The starting design is a 74-residue helical minibinder that lays its second and third helices against a bacterial tautomerase enzyme, at a site made mostly of loops.

Target sequence: MPIVTLTVLQGRSIDFKNAVFNATHQALVKSGVHQNDTFHRVIELSEDDFRFHPTFPDVKTQRTKEFVLIEILLGTGRSVKVKKEILSNTIRSLSQQGFDSENIMVVFQDIPWENWSPAGGRMPHG

Starting design: MSVEEYRKKLIEKGEEDLERFLNGEISEPSFFFFIEYYLGLHYVFVKENGASEEEIEKFDEFKLAMVEKVQKLN

Here is the predicted structure of the unmutated complex.
Amino acid sequence: MPIVTLTVLQGRSIDFKNAVFNATHQALVKSGVHQNDTFHRVIELSEDDFRFHPTFPDVKTQRTKEFVLIEILLGTGRSVKVKKEILSNTIRSLSQQGFDSENIMVVFQDIPWENWSPAGGRMPHG
Amino acid sequence: MSVEEYRKKLIEKGEEDLERFLNGEISEPSFFFFIEYYLGLHYVFVKENGASEEEIEKFDEFKLAMVEKVQKLN
């Protein structure tokens, strides 16, 4: 059920985008998401349309043009512990690939199951 | 009903749905959706009853165990 949205500055390579998608997806799968549950998108914005502060709050390095906002829309029910595990696995995977973790912002968004229709105008199972 | 009693009820439903999947009565995607749905029902019940984050965590283990059983069959 996760919908993963990346927001990045224009000019990021397909390898950059795929690295972030794959790291996020594998962390979700490890948490119990089905491997075929893949609903991923990227929003590419010009510098005029995407503002992010270089150091707020307490960034240890400095955010660069490689800043990535990751929004993960989830069905409600995951504990904070599970969300922390998804976060840490995502960040670890990306750090191992040379990403600066201070360039990565992650937001979890819980959506009640009655607000989902995956296909065909069908509502979640009752 | 207590949080513990409700959680046990949801666990029983999940175990029944695992059997339905193994017997070919429901699809693998449907089984995953049912487990996710029970996770959501548990969360809402715990929050409505003022229970702690630790109570929410107790269903995470059950969900992961159910998913892993099905994944190991593949």
């Amino acid at each position: 059920m996760p919908i993963v949205t990346l927001t990045v500055l224009q000019g990021r390579s397909i390898d950059f985008k795929n690295a972030v998608f794959n790291a996020t997806h594998q962390a979700l799968v490890k948490s119990g998401v089905h491997q075929n549950d893949t609903f991923h998108r990227v929003i590419e914005l010009s510098e005029d349309d995407f503002r992010f502060h270089p150091t707020f709050p307490d960034v240890k390095t400095q955010r660069t043009k490689e800043f990535v906002l990751i929004e993960i829309l989830l069905g409600t029910g995951r504990s904070v512990k599970v969300k922390k595990e998804i976060l840490s696995n995502t960040i670890r995977s990306l750090s191992q690939q040379g990403f600066d973790s201070e360039n990565i912002m992650v937001v979890f968004q819980d959506i009640p199951w009655e607000n989902w229709s995956p296909a065909g105008g069908r509502m979640p199972h009752g | 009903m207590s949080v513990e009693e409700y959680r046990k009820k949801l666990i029983e439903k999940g175990e029944e749905d695992l059997e339905r999947f193994l017997n070919g009565e429901i699809s693998e995607p449907s089984f995953f959706f049912f487990i996710e749905y029970y996770l959501g029902l548990h969360y809402v019940f715990v929050k409505e009853n003022g229970a702690s984050e630790e109570e929410i965590e107790k269903f995470d283990e059950f969900k992961l165990a159910m998913v892993e059983k099905v994944q190991k069959l593949n």

On binder helix 2, Glu28 and Phe32 meet target His34, Glu36 forms a salt bridge with target Arg78, and Tyr37 rests against target Trp113 and His125. Helix 3 follows the target from Ser79 to Val82, with binder Asp60 hydrogen bonding to Ser79. All structures and outcomes here come from computation, not from laboratory measurement. Each design is made from the best one so far, called the baseline, and compared with it.

Problem: What does Lys63→Asp, a charge reversal in binder helix 3, do?

Solution: Predicted binding is about the same, and the baseline stays. Lys63 sits near another positive charge, target Arg78, while Asp63 only grazes that arginine and target Ser31 and Gly32. Neither removing the like-charge pairing nor gaining a backbone hydrogen bond between binder Gly40 and target Thr76 brings a clear benefit.

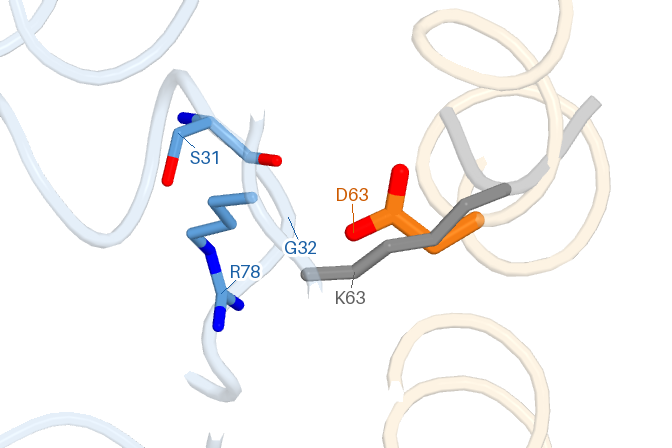
Lys63→Asp, with the old side chain in gray, the new one in orange, and target Ser31, Gly32 and Arg78 in blue. Each close-up shows one of several predicted models, with close polar atoms joined by dashes; a bond that most other predictions lack is treated as absent in the text.

Problem: How does Phe33→Met in helix 2 fare?

Solution: It comes out level in the prediction and is not kept. The phenylalanine ring lies against target Met1, whereas the flexible methionine meets target Pro124. One nonpolar contact seems to stand in for another.

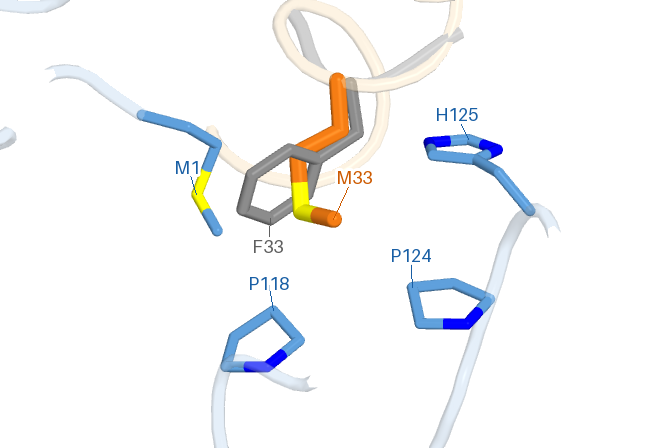
Phe33→Met beside target Met1, Pro118, Pro124 and His125.

Problem: What follows from Pro29→Glu, early in helix 2?

Solution: The design is predicted to bind more tightly and becomes the baseline. Proline has no lasting target contact, but glutamate leans on target His34 and hydrogen bonds to Asn36, plausibly anchoring this end of the helix. Elsewhere, binder Phe32 gains contact with target Gly32, and binder Tyr37 meets target Pro124 and hydrogen bonds to His125.

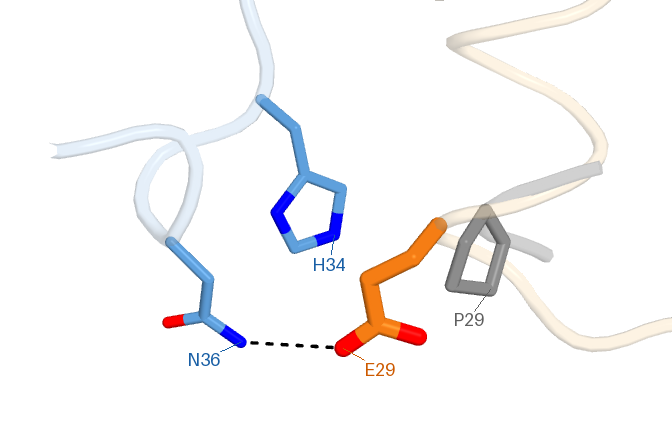
Pro29→Glu beside target His34 and Asn36.

Problem: What happens with Tyr43→Thr/Val67→Thr, in helices 2 and 3?

Solution: The pair comes out behind in the prediction and is dropped. Thr43 keeps the tyrosine's contact with target Gly77 and adds a hydrogen bond to its backbone, while Thr67 sits on target Gly32 as valine does. Binder Lys63 and Leu64 also gain contacts with target Ser31. These gains do not explain the result; lost nonpolar surface at either position might.

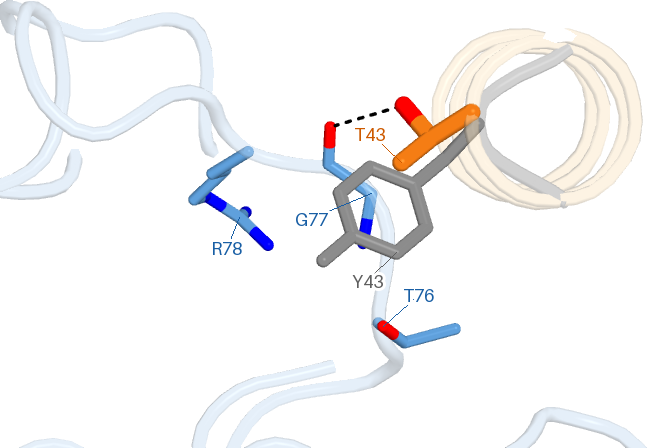
Tyr43→Thr beside target Thr76, Gly77 and Arg78.

Problem: How does Glu29→Tyr, an aromatic replacement in helix 2, compare?

Solution: It is predicted to bind more weakly, so Glu29 stays. Tyrosine gives up the contacts with target His34 and Asn36 and merely brushes Met1 and Pro118. Binder Phe32, Phe33 and Glu36 lose contacts too. Glutamate's advantage thus appears to lie in a particular polar fit that a bulky ring cannot supply.

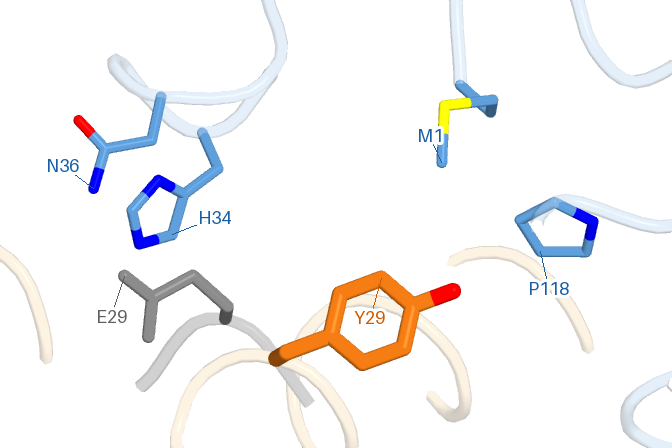
Glu29→Tyr with target Met1, His34, Asn36 and Pro118.

Problem: What is the effect of Glu55→Asp in helix 3?

Solution: The prediction hardly moves, and the baseline stands. The replacement shortens the side chain but keeps its charge, and neither version steadily touches the target. The hydrogen bond from binder Tyr37 to target His125 disappears at no evident cost.

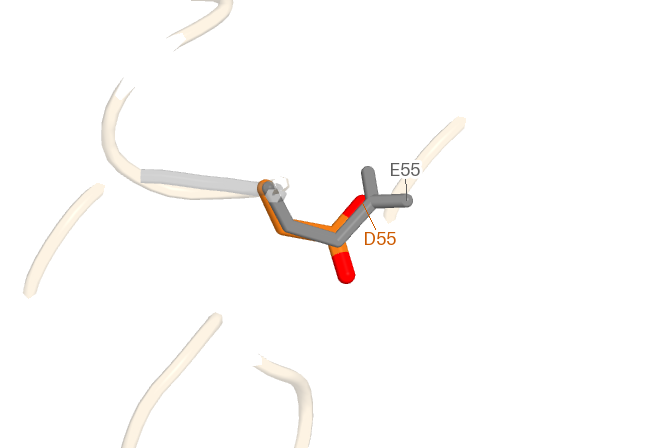
Glu55→Asp, with no target residue near enough to draw.

Problem: What comes of Leu39→Gln in the middle of helix 2?

Solution: This design comes out ahead in the prediction, and Gln39 is carried forward. Both side chains lie against target Gly77 and Arg78, and binder Glu53 gains contact with target Ser79. A polar amide may suit the loop backbone and charged arginine better than leucine does, although no new hydrogen bond appears.

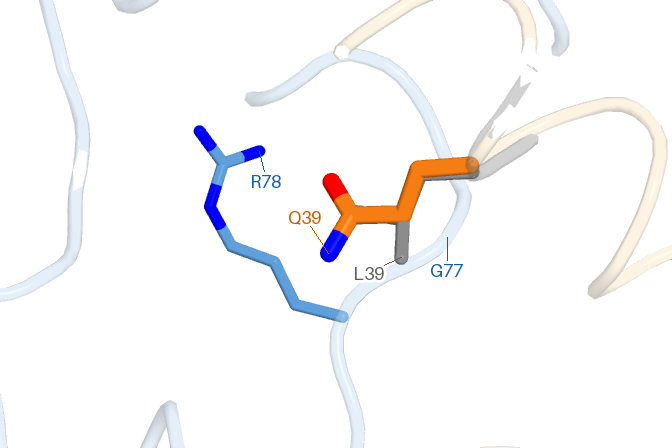
Leu39→Gln beside target Gly77 and Arg78.

Problem: Where does Phe32→Lys/Tyr43→His, both in helix 2, leave the design?

Solution: It is predicted to bind far more weakly and is set aside. In the baseline, Phe32 covers target Val33 and His34, and Tyr43 rests on target Gly77. The altered binder cannot be placed reliably, so its contacts are unknown. Lost aromatic packing is a plausible cause, but the two replacements cannot be judged separately.

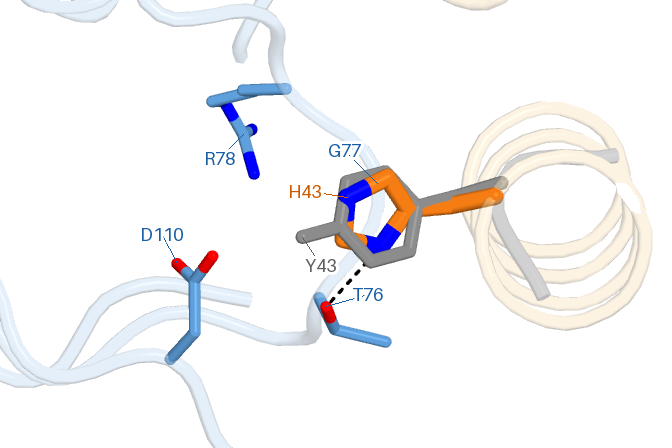
Tyr43→His with target Thr76, Gly77, Arg78 and Asp110.

Problem: What about Phe32→Tyr/Ile35→Leu, in the same helix?

Solution: Tighter binding is predicted, and both replacements enter the baseline. Tyr32 keeps a ring against target Val33 and His34 and also reaches target Gly32, which binder Lys63 stops touching. Position 35 has no stable target contact with either side chain. The contacts point toward the tyrosine, but an indirect contribution from leucine remains possible.

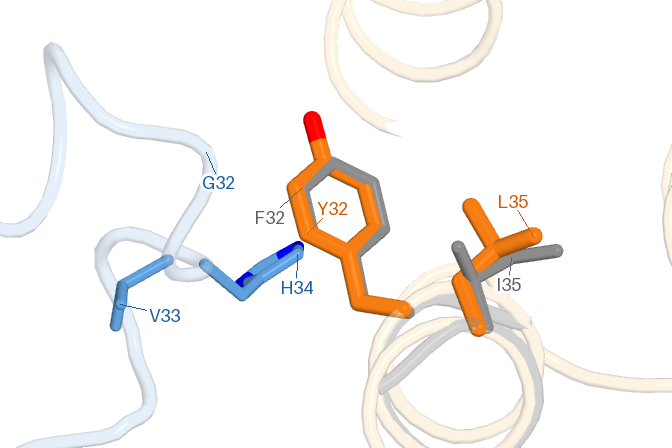
Phe32→Tyr/Ile35→Leu with target Gly32, Val33 and His34.

Problem: How does Phe34→Leu in helix 2 turn out?

Solution: The prediction is essentially unchanged, and Phe34 remains. Although this binder residue touches target His125 in the starting design, it has no persistent contact in the present baseline, and neither does leucine. The ring therefore seems dispensable to the interface.

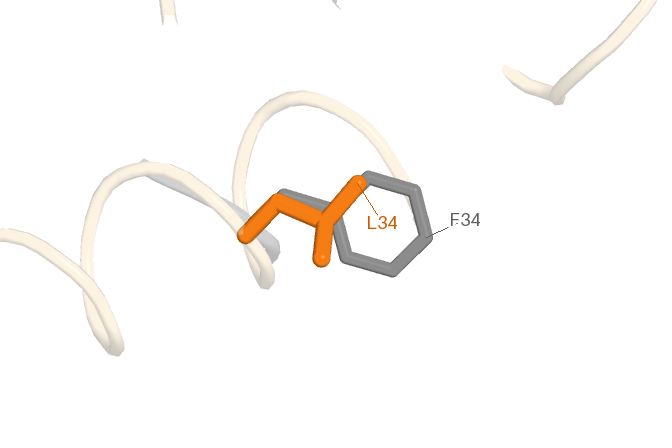
Phe34→Leu, with no target residue within drawing range.

Problem: What does Asp17→Glu in helix 1 do?

Solution: It ties with the baseline in the prediction and is not adopted. Neither acid engages the target, so the extra length presumably has nothing to reach.

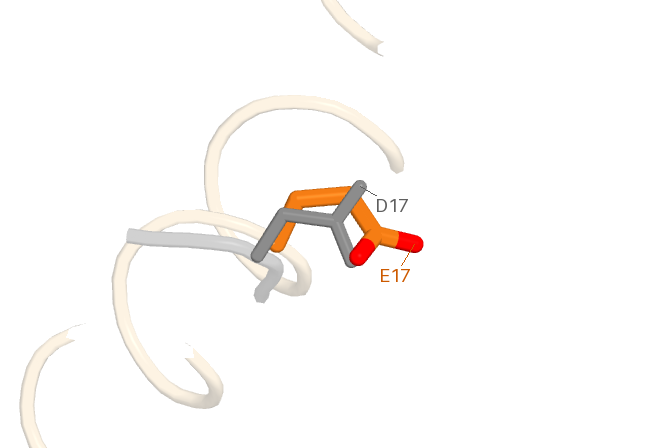
Asp17→Glu, with no target residue close enough to show.

Problem: And Phe21→Tyr, also in helix 1?

Solution: Predicted binding is again similar, so Phe21 is retained. The replacement adds a hydroxyl capable of hydrogen bonding, but neither ring finds a steady partner on the target.

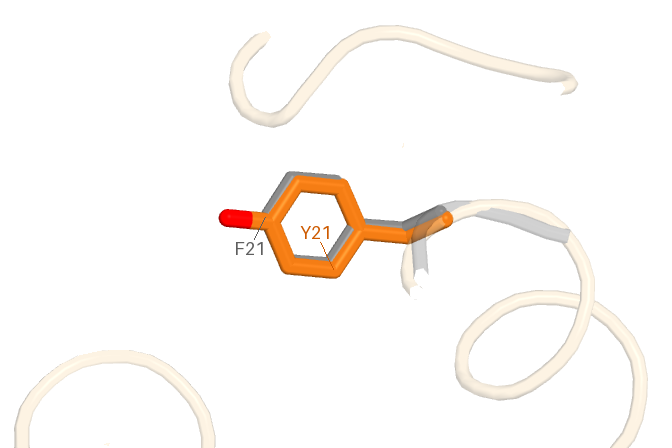
Phe21→Tyr, with no target residue near enough to appear.

Problem: What results from Leu41→Glu/Glu48→Arg/Ala51→Gly, in helix 2 and the following loop?

Solution: The design comes out ahead in the prediction, and all three replacements are kept. Position 41 only skims target His125 before and after, and positions 48 and 51 make no sustained contact. Binder Tyr37 even loses its hydrogen bond to target His125, and binder Glu53 its contact with target Ser79. The contacts leave the gain unexplained; charge distribution or loop geometry could be involved.

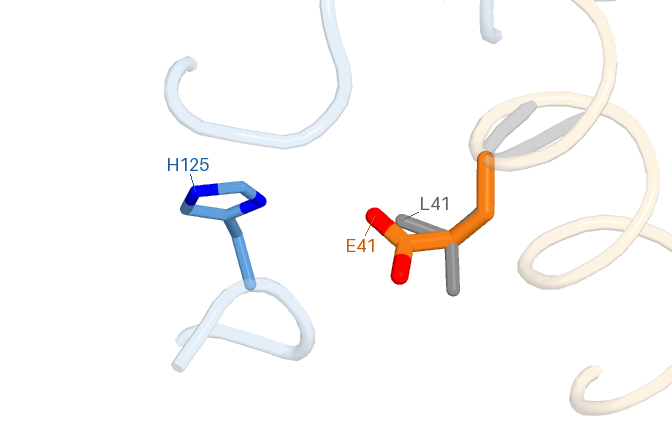
Leu41→Glu near target His125.

Problem: How does Asp60→Gln/Lys63→Ala, which removes two charges from helix 3, fare?

Solution: Weaker binding is predicted, and the baseline holds. Gln60 preserves aspartate's hydrogen bonds to target Ser79 and adds one to the Gly77 backbone, but its packing shifts from target Val82 to Arg78 and Ser79. Ala63 removes the positive charge near target Arg78 and makes no steady contact. Meanwhile binder Gln39 loses its hold on target Gly77 and Arg78, perhaps displaced by the longer Gln60.

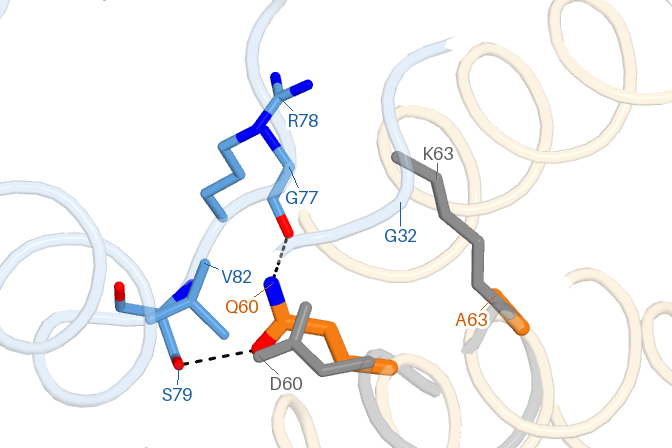
Asp60→Gln/Lys63→Ala with target Gly32, Gly77, Arg78, Ser79 and Val82.

Problem: What happens with Glu29→Arg/Glu36→Leu/Asp60→Val, across helices 2 and 3?

Solution: It falls far behind in the prediction and is discarded, with no trustworthy placement on the target. In the baseline, Glu29 hydrogen bonds to target Asn36, Glu36 pairs with target Arg78 and bonds to the Met1 backbone, and Asp60 bonds to target Ser79. Leucine and valine side chains cannot form such bonds, and arginine reverses a charge. The acids probably matter as a group, though their individual shares are unknown.

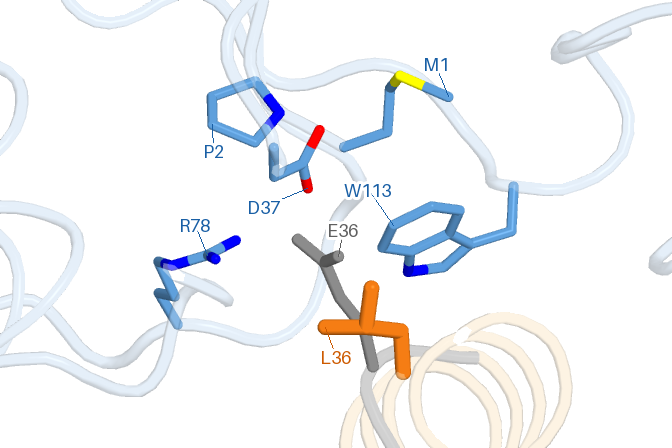
Glu36→Leu with target Met1, Pro2, Asp37, Arg78 and Trp113.

Problem: What is the effect of Gly40→Ile in helix 2?

Solution: The design is predicted to bind much more weakly, so Gly40 stays. Glycine lightly touches target Thr76, Gly77 and Trp113. Isoleucine presses on Trp113, while binder Phe33 loses target Pro118 and binder Tyr37 loses target His125. The branched side chain likely acts as a wedge where the helix needs to lie close.

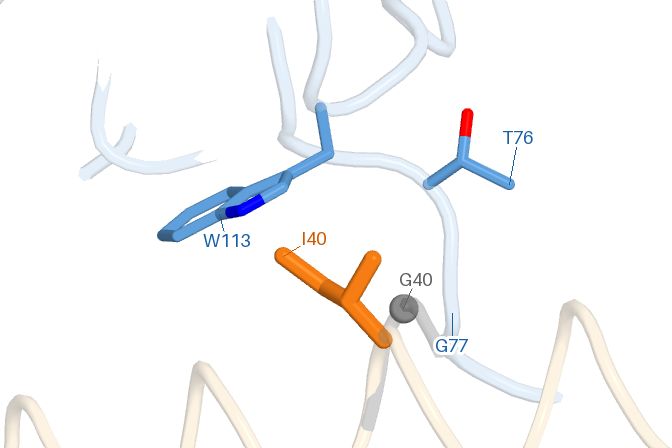
Gly40→Ile beside target Thr76, Gly77 and Trp113.

Problem: How does Tyr32→Asp/Tyr43→Phe/Val67→Tyr, spanning helices 2 and 3, compare?

Solution: It comes out far behind in the prediction and is not kept. Asp32 gives up the ring's packing on target Gly32, Val33 and His34 and brings a negative charge near target Asp37. Binder Glu29 loses target His34 and Asn36, and binder Phe33 loses target Trp113. Phe43 retains the contacts with target Thr76 and Gly77, while Tyr67 keeps target Gly32 and adds packing and a hydrogen bond at Val33. Asp32 is thus the likeliest cause, though it is not tested alone.

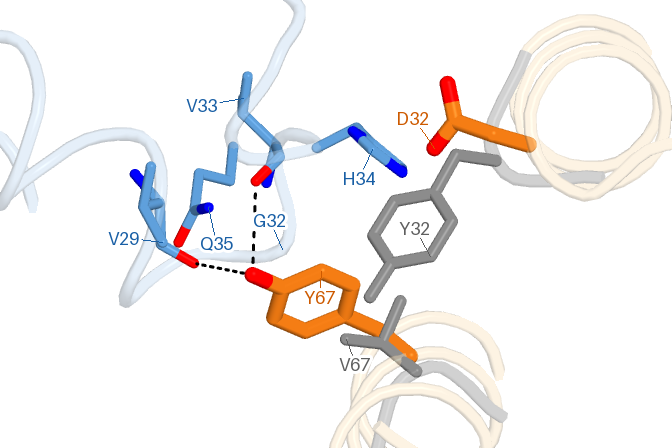
Tyr32→Asp/Val67→Tyr with target Val29, Gly32, Val33, His34 and Gln35.

Problem: What does Lys63→Arg in helix 3 do?

Solution: It draws level in the prediction, and Lys63 remains. Arginine adds hydrogen bonds to the backbone of target Ser31 and Gly32 but, like lysine, holds a positive charge near target Arg78. Since aspartate also makes little difference here, the position appears tolerant of either charge.

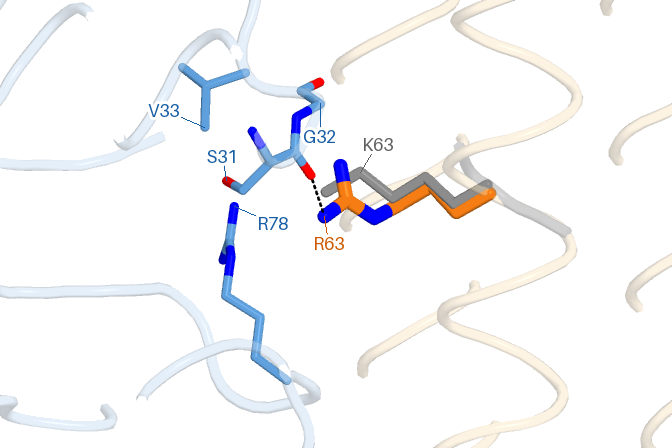
Lys63→Arg with target Ser31, Gly32, Val33 and Arg78.

Problem: What comes of Glu36→Asp/Gly40→Ala/Glu53→Gln, in helices 2 and 3?

Solution: The design is predicted to bind more weakly and is dropped. The shorter Asp36 stays against target Trp113, with a backbone hydrogen bond, but loses the Arg78 salt bridge and the bond to Met1. Ala40 sits more firmly than glycine on target Thr76 and Trp113, and Gln53 repeats glutamate's contacts with target Val80. Binder Glu29, Tyr32 and Phe33 also lose contacts. Shorter reach at position 36, added bulk at 40, or both may be responsible.

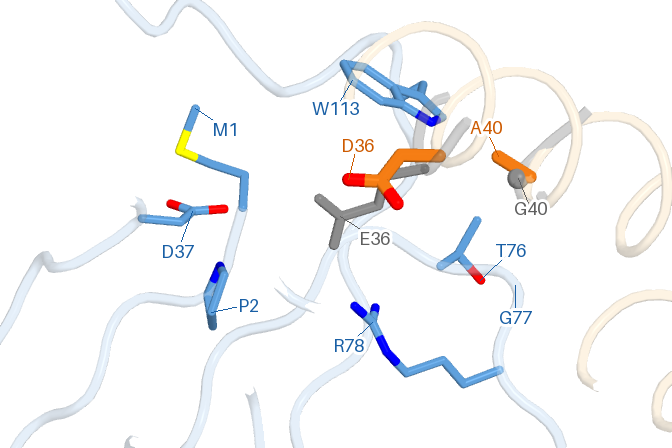
Glu36→Asp/Gly40→Ala with target Met1, Pro2, Asp37, Thr76, Gly77, Arg78 and Trp113.

The best design overall carries Pro29→Glu/Phe32→Tyr/Ile35→Leu/Leu39→Gln/Leu41→Glu/Glu48→Arg/Ala51→Gly. It comes out far ahead of the starting design in the prediction, and its interface is modelled with confidence.

Final design: MSVEEYRKKLIEKGEEDLERFLNGEISEESFYFFLEYYQGEHYVFVKRNGGSEEEIEKFDEFKLAMVEKVQKLN

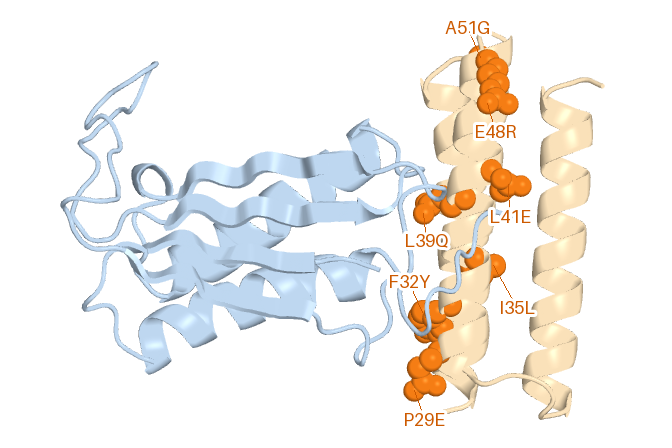
The whole final complex, with the target in pale blue, the binder in pale orange, and side chains that differ from the start as orange spheres.

Against this target, the predictions favor a close-lying helix 2 that combines acids with aromatic rings. They prefer glutamate at binder position 29, for target His34 and Asn36, and at 36, where it is long enough to reach target Arg78. Among the rings, Tyr32 covers the target from Gly32 to His34, Phe33 and Tyr37 meet target Trp113 and Pro124, and Tyr43 lies on target Thr76 and Gly77. Glutamine is favored over leucine at 39, and glycine at 40 leaves room for the target. On helix 3, Glu53 and Asp60 supply hydrogen bonds to target Val80 and Ser79, respectively.

The predictions argue against bulk at binder position 40 and tyrosine at 29. On the less direct evidence of combined replacements, they also disfavor a charge at 32, smaller polar residues at 43, shortening the acid at 36, and removing the acids at 36 and 60. Conservative replacements away from the interface change little when made singly, and an extra hydrogen bond does not by itself promise tighter predicted binding, especially when neighboring contacts are lost.